The starting design was an antibody Fv, modelled against a DUF3022 domain-containing protein with its light chain supplying most of the interface.

Target: MDDYQYDCASAEFGELARVICDLFPEQTRFAERADEAGRLLSVHWLAMRFGATPRKTTLDVRFTSAALRRYLALKPMQRARSHAVLRAYVEATLGSLEERHAAGETVPRETTLELGDEFA

Starting design: VH: EVQLVESGGGLVQPGGSLKLSCAASGFDFSDYNMNWVRQAPGKGLEWVARIRMKSEFFDTYYADSVKDRFTISRDDSKNTAYLQMNNLKTEDTAVYYCARTPPKTSRGMEYWGQGTLVTVSS VL: QTVVTQEPSLTVSPGGTVTLTCGSSTGAVTLLYTANWVQQKPGQAPRGLIGSTDDKVSGTPARFSGSLLGGKAALTLSGVQPEDEAEYYCLLSRRSSFVFGGGTKLTVL

Predicted starting complex, target first:
């Protein structure tokens, strides 16, 4: 990851990061980048492992360019539905990872969640 | 030597207000997150509030039981954290501790003060 | 809404070994939480002991060790001493909050 990592309170993308940041451990870091396909919000934390060194774990949340443009065109008071969708998808993704981990499966180092028309 | 000293406790009537202080010494206060934790008589520990360090934007967090009634703050020039408690209820009666949390380890609340007693009674 | 579950009480003989556990109602302790342990002896303020990856606070005796067992945090005391009689709280944390367990009263007989 070549982009700045930041706490969830940083300015420009911080609104979306703040929607989900309480779902992660205290030392979780966020990074942002944009490309032709959209914008990526990367979430990095250290997952503790049975009898082992903590492992760097990443959730990449990718917003399609079209969905992000629609979201940014909303007035701040109108963004609640998009925030609820983002949070619900992240919660579901983390819940699946938690179930697999509790079952003894190795949690992937990286997981990607793409949000398009469902987000905005 | 790390020291945390709470003050400002006392007797207050329901609906009243009280402000607690936590004076820190022996470490660079600005590099640590600070917490308030309370313990009702004969009960376990309950986390109350947290304020993050300056590089983490002084973000604040509260337990649901105190949200909208309590305000945590800090003054790094005085090495002091504060807890403003408003609209106090009898269930807020407890010894209130401050504790520091390092930002980058799993040790959690590694150092604690000795506590200050808050009694909310008619 | 997270509830942290600990054994209410445990008894161990001096020199024995005991393991205290700490579970979460909302998921496996190891994936999305940082876990740690706090000791409170009768009549005293709490003190931090150890993180879940065996990251000891300065002054924590070597007989204390932290680990992760089956999605729960664990605190193991090997060679228990009478002065270890205390209440032990598990503390689970996320970015926005800390949640204490109900505490385990350890009796040394």

All structures and binding outcomes here came from prediction, not measurement. H: and L: mark the binder's heavy and light chains, each numbered sequentially; unprefixed residues belong to the target.

H:Asn33, H:Arg50 and H:Arg52 converged on the target's acidic Glu26. In CDR-L1, L:Leu31 and L:Leu32 lay against the helix carrying Glu98, while in CDR-L3, L:Arg94 and L:Arg95 hydrogen-bonded to the backbone between Leu23 and Glu26.

## Round 1

For the H:Lys104→Asp, L:Arg95→Gly variant, binding was expected to be weaker than the starting design's. L:Arg95 had paired with Asp7, whereas H:Lys104 had only grazed Gln27. Glycine cannot form that salt bridge, but the variant could not be placed reliably, leaving the cause uncertain.

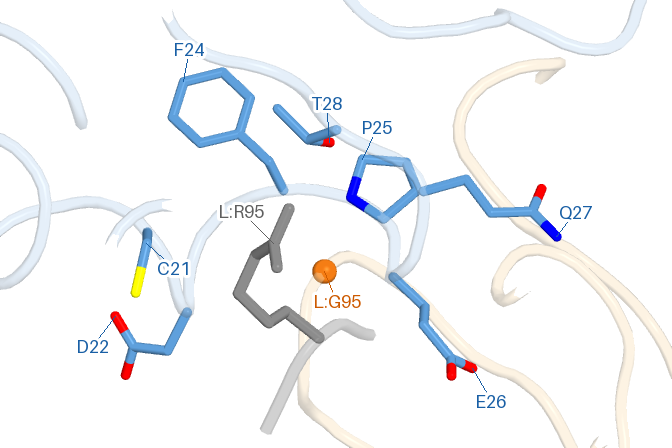
L:Arg95→Gly overlaid on the earlier pose near Phe24 and Glu26, with the old side chain gray, the new orange and target residues blue. Only one of the repeated predictions is pictured each time, with dashes for its possible hydrogen bonds; some don't hold up in repeat predictions, and the text doesn't count them.

## Round 2

With L:Arg94→Leu and L:Arg95→Val, the modelled association seemed to deteriorate sharply. No dependable pose emerged. Hydrophobic side chains presumably could not replace the arginines' polar contacts with Asp7 and the target backbone.

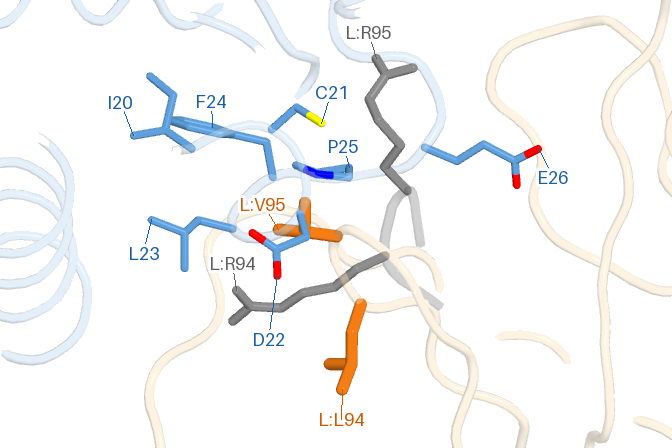
L:Arg94→Leu and L:Arg95→Val overlaid on the earlier pose beside Leu23 and Phe24.

## Round 3

With H:Lys104→Arg, L:Ala35→Leu and L:Ser96→Arg included, the binder was predicted to outbind the running best. Like the serine, L:Arg96 rested on Asp22, but the longer residue also hydrogen-bonded to the backbone of Cys21 and Phe24. H:Arg104 met Tyr6, L:Leu35 brushed Met48, and L:Arg95 gained a salt bridge with Glu91. All three replacements were carried forward, their individual contributions unresolved.

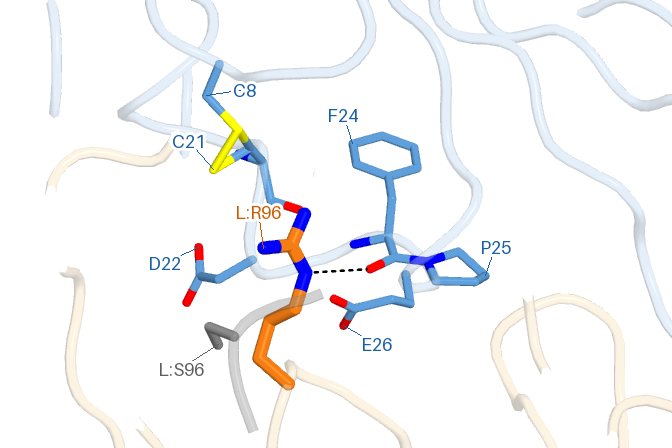
L:Ser96→Arg beside Cys21, Asp22 and Phe24.

## Round 4

The variant with H:Phe57→Asn, L:Thr30→Gly and L:Arg96→Thr behaved in the model as a severely compromised binder. Its placement was uncertain. The smaller residues may have forfeited H:Phe57's packing against Ala9 and Arg18, L:Thr30's against His101, and L:Arg96's hydrogen bonds.

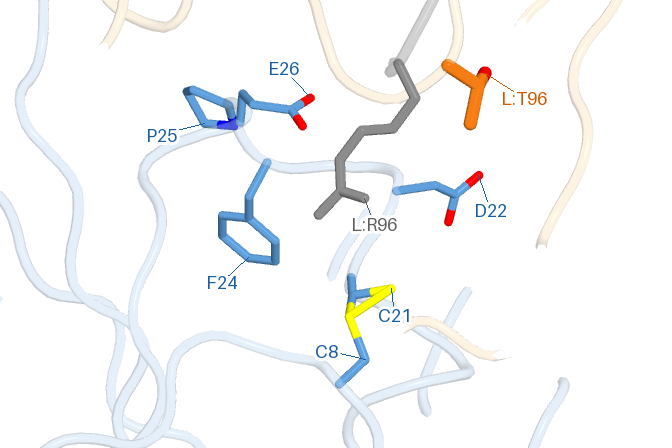
L:Arg96→Thr overlaid on the earlier pose near Cys21 and Phe24.

## Round 5

When H:Asn33→Arg and L:Arg95→Gly were introduced into the running best, predicted binding improved greatly. The asparagine had offered Glu26 a hydrogen bond; H:Arg33 both paired with its charge and bonded to its backbone. The binder shifted, losing the salt bridges from L:Arg95 to Glu91 and from H:Arg52 to Glu26. The new arginine plausibly outweighed these losses, although neither replacement was tested alone. Both were kept.

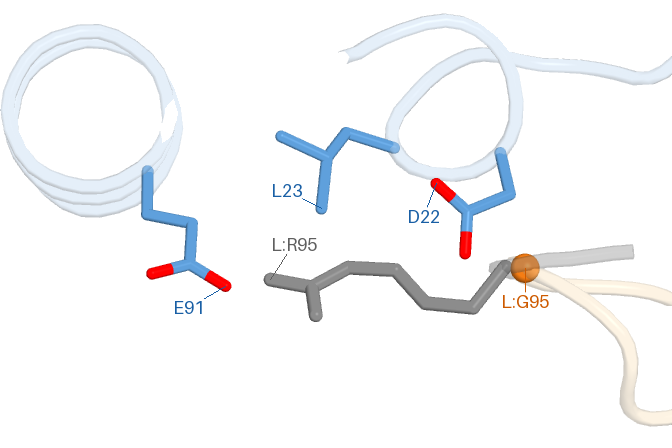
L:Arg95→Gly near Asp22, Leu23 and Glu91.

## Round 6

For the H:Arg52→Lys, L:Asp54→Asn, L:Arg94→Asn variant, expected binding was far weaker than the running best's. L:Arg94 had by then been paired with Glu98, and neutral asparagine lost that bridge. L:Asn54 left Pro54, and L:Thr30 released Glu98 as the pose moved. H:Lys52 merely skimmed Asp22, apparently little compensation for a looser hold on the Glu98 helix.

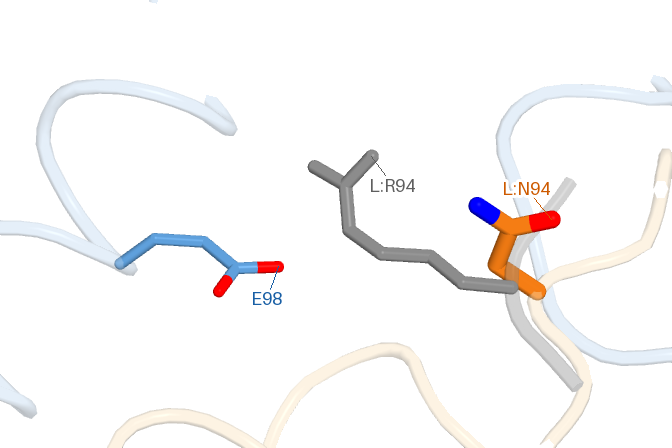
L:Arg94→Asn shown with Glu98.

## Round 7

With H:Arg33→Gly, H:Ser106→Gly and L:Ser52→Tyr, the computed association seemed to deteriorate. Neither glycine held the target, and L:Tyr52 leaned on Leu46 where serine had met Met48. H:Arg52 regained its bridge to Glu26, perhaps cushioning the loss of H:Arg33 there.

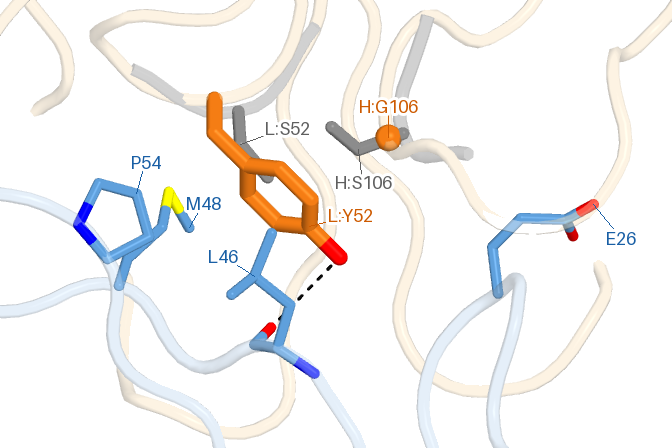
L:Ser52→Tyr and H:Ser106→Gly with Glu26, Leu46 and Met48.

## Round 8

Carrying H:Thr101→Leu, L:Leu31→Phe and L:Gly95→Arg, the binder was predicted to outbind the running best. L:Phe31 kept the leucine's contacts with Trp45, Leu97, Glu98, His101 and Val107 and added Ala47, suggesting that this largely hydrophobic pocket had room for a ring. H:Leu101 settled against Glu26, which threonine had scarcely reached, and L:Arg95 recovered its bridge to Glu91 despite the positive Arg87 nearby. H:Arg52 and L:Arg96 also formed bridges to Glu26. This combination became the running best.

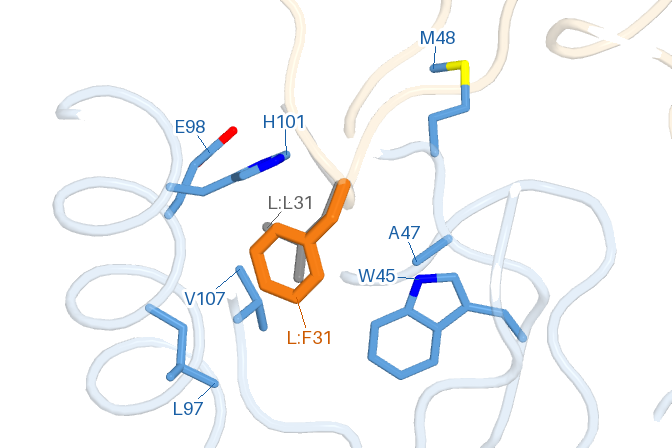
L:Leu31→Phe among Trp45, Ala47, Leu97, His101 and Val107.

## Round 9

The variant with H:Arg33→Ala, L:Tyr33→Arg and L:Arg94→Asn was modelled as a much poorer binder. Alanine lost Glu26, and the pose shifted. L:Arg33 took over the Glu98 salt bridge from L:Arg94, so keeping a positive partner there was apparently insufficient.

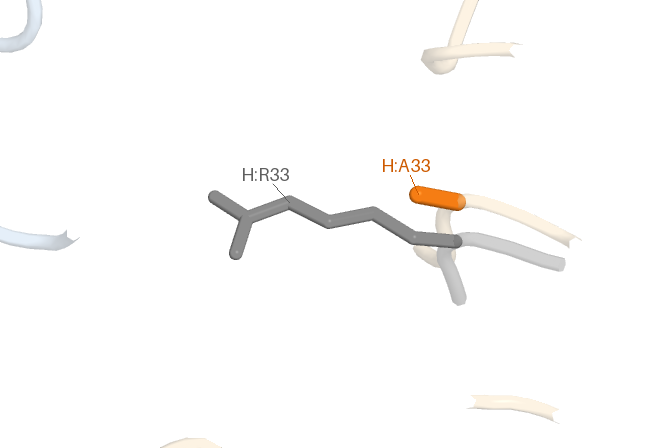
H:Arg33→Ala, with the earlier binder overlaid on the new pose.

## Round 10

When H:Arg33→Asn and L:Arg95→Gly entered the running best, predicted binding weakened greatly. Glycine gave up Glu91, and the binder moved so that H:Asn33 and H:Arg52 engaged Asp3 instead of Glu26. Because the same glycine had accompanied a large gain in round 5, disruption around Glu26 seemed the likelier cause.

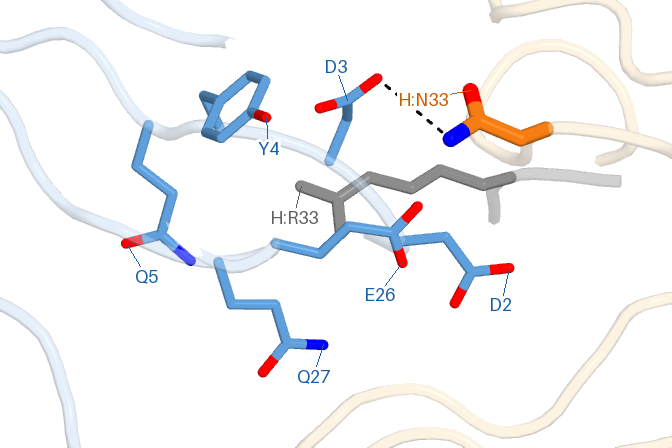
H:Arg33→Asn with Asp3, Tyr4 and Glu26.

## Round 11

For the H:Ser55→Asn, L:Tyr33→Val, L:Thr53→Leu variant, binding was expected to fall far below the running best's. H:Asn55 made a backbone hydrogen bond with Tyr6, and L:Leu53 nestled against Leu46 and Pro54. However, L:Val33 lacked the tyrosine's glancing contacts with Pro25 and Glu98, L:Leu35 left Met48, and H:Arg52 released the Glu26 backbone. These mixed changes did not readily explain so large a drop.

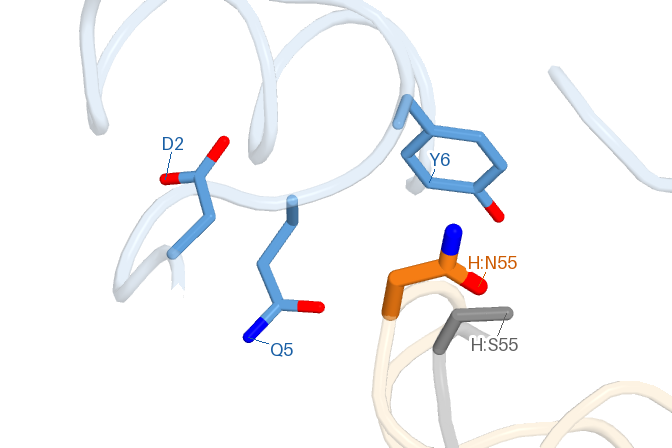
H:Ser55→Asn near Asp2, Gln5 and Tyr6.

## Round 12

With H:Phe57→Asn, H:Arg104→Tyr and L:Arg95→Gly, the modelled association seemed to deteriorate severely. H:Tyr104 kept Tyr4 and added Arg29, but H:Asn57 lost the ring's packing against Tyr6 and Arg18. The bridges from L:Arg95 to Glu91 and L:Arg96 to Glu26 also vanished, so both packing and charge may have mattered.

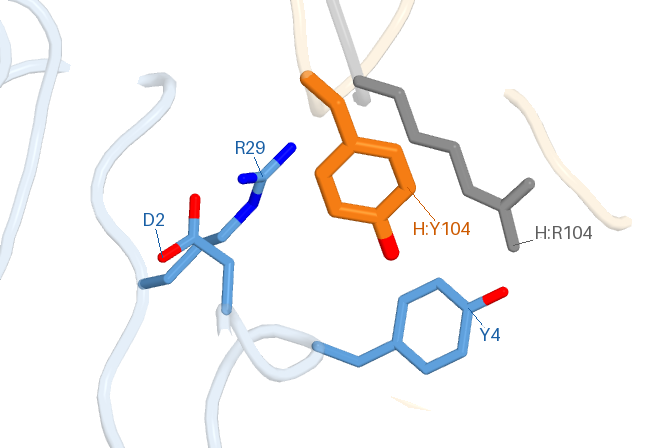
H:Arg104→Tyr near Tyr4 and Arg29.

## Round 13

With H:Glu56→Thr, H:Pro103→Leu and L:Arg94→His included, the binder was predicted to underperform the running best by a wide margin. H:Thr56 met Asp3 rather than Gln5, and H:Leu103 lost Tyr4. Histidine, usually neutral, offered Glu98 a hydrogen bond in place of a salt bridge. The heavy-chain arginines also lost some contacts with Glu26, which may have compounded the cost.

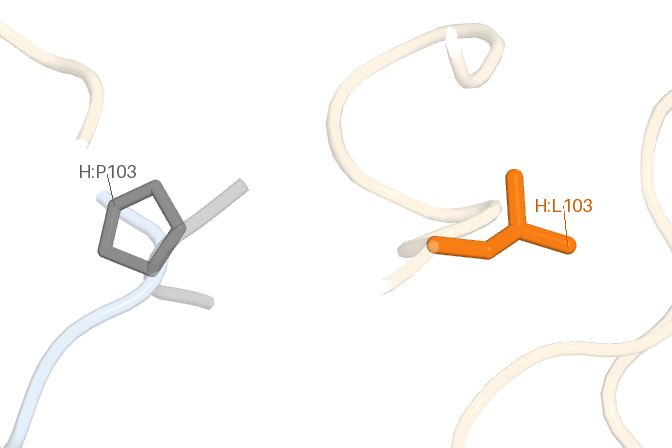
H:Pro103→Leu, with the earlier binder overlaid on the new pose.

## Round 14

The variant with H:Arg33→His, H:Arg52→Tyr and L:Leu32→Ile behaved in prediction as a badly compromised binder. Without a trustworthy pose, the likely explanation was the removal of positive charge around Glu26. Isoleucine's different branching might also have disturbed packing against Leu94 and Glu98.

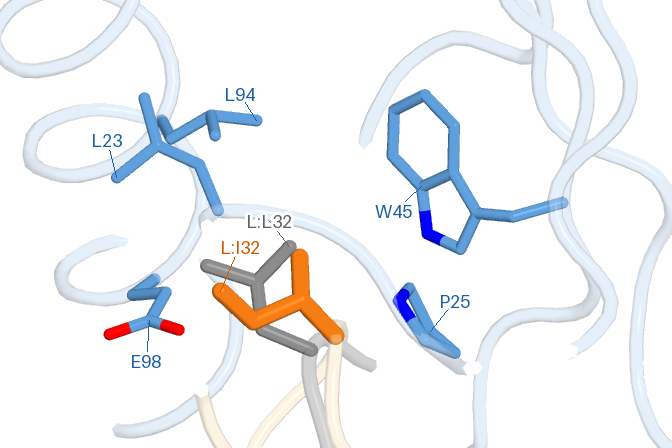
L:Leu32→Ile near Trp45, Leu94 and Glu98.

## What the predictions favored

The overall best was the round 8 design: VH: EVQLVESGGGLVQPGGSLKLSCAASGFDFSDYRMNWVRQAPGKGLEWVARIRMKSEFFDTYYADSVKDRFTISRDDSKNTAYLQMNNLKTEDTAVYYCARLPPRTSRGMEYWGQGTLVTVSS VL: QTVVTQEPSLTVSPGGTVTLTCGSSTGAVTFLYTLNWVQQKPGQAPRGLIGSTDDKVSGTPARFSGSLLGGKAALTLSGVQPEDEAEYYCLLSRRRSFVFGGGTKLTVL

It carried H:Asn33→Arg, H:Thr101→Leu, H:Lys104→Arg, L:Leu31→Phe, L:Ala35→Leu and L:Ser96→Arg. Its interface was confidently modelled, and its predicted binding was far stronger than the starting design's.

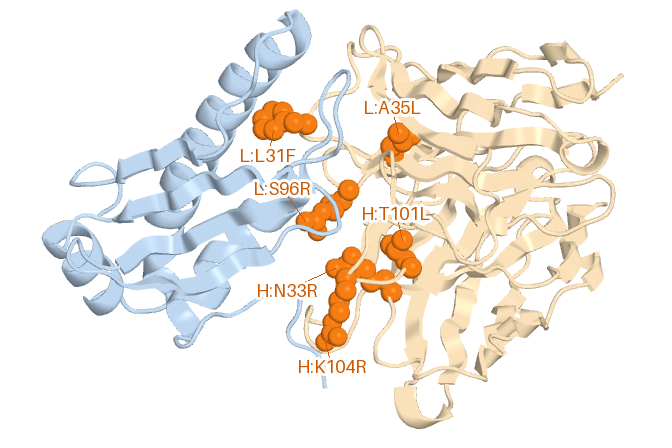
The final complex, with the target pale blue, the binder pale orange and side chains that differ from the start as orange spheres.

The predictions favored arginines facing the target's acids: H:Arg33, H:Arg50, H:Arg52 and L:Arg96 around Glu26, L:Arg94 at Glu98, and L:Arg95 at Glu91, though this last one was dispensable in one setting. They also favored sizeable hydrophobic side chains, with L:Phe31 between Trp45 and the Glu98 helix, L:Leu32 against Leu94, L:Leu35 and L:Leu68 against Met48, and H:Phe57 against Tyr6 and Arg18.

They disfavored combinations that put small or neutral residues in place of H:Arg33 or L:Arg94, or removed the H:Phe57 ring, even when new contacts formed elsewhere. Since replacements always came in groups, these preferences for individual positions remained inferences.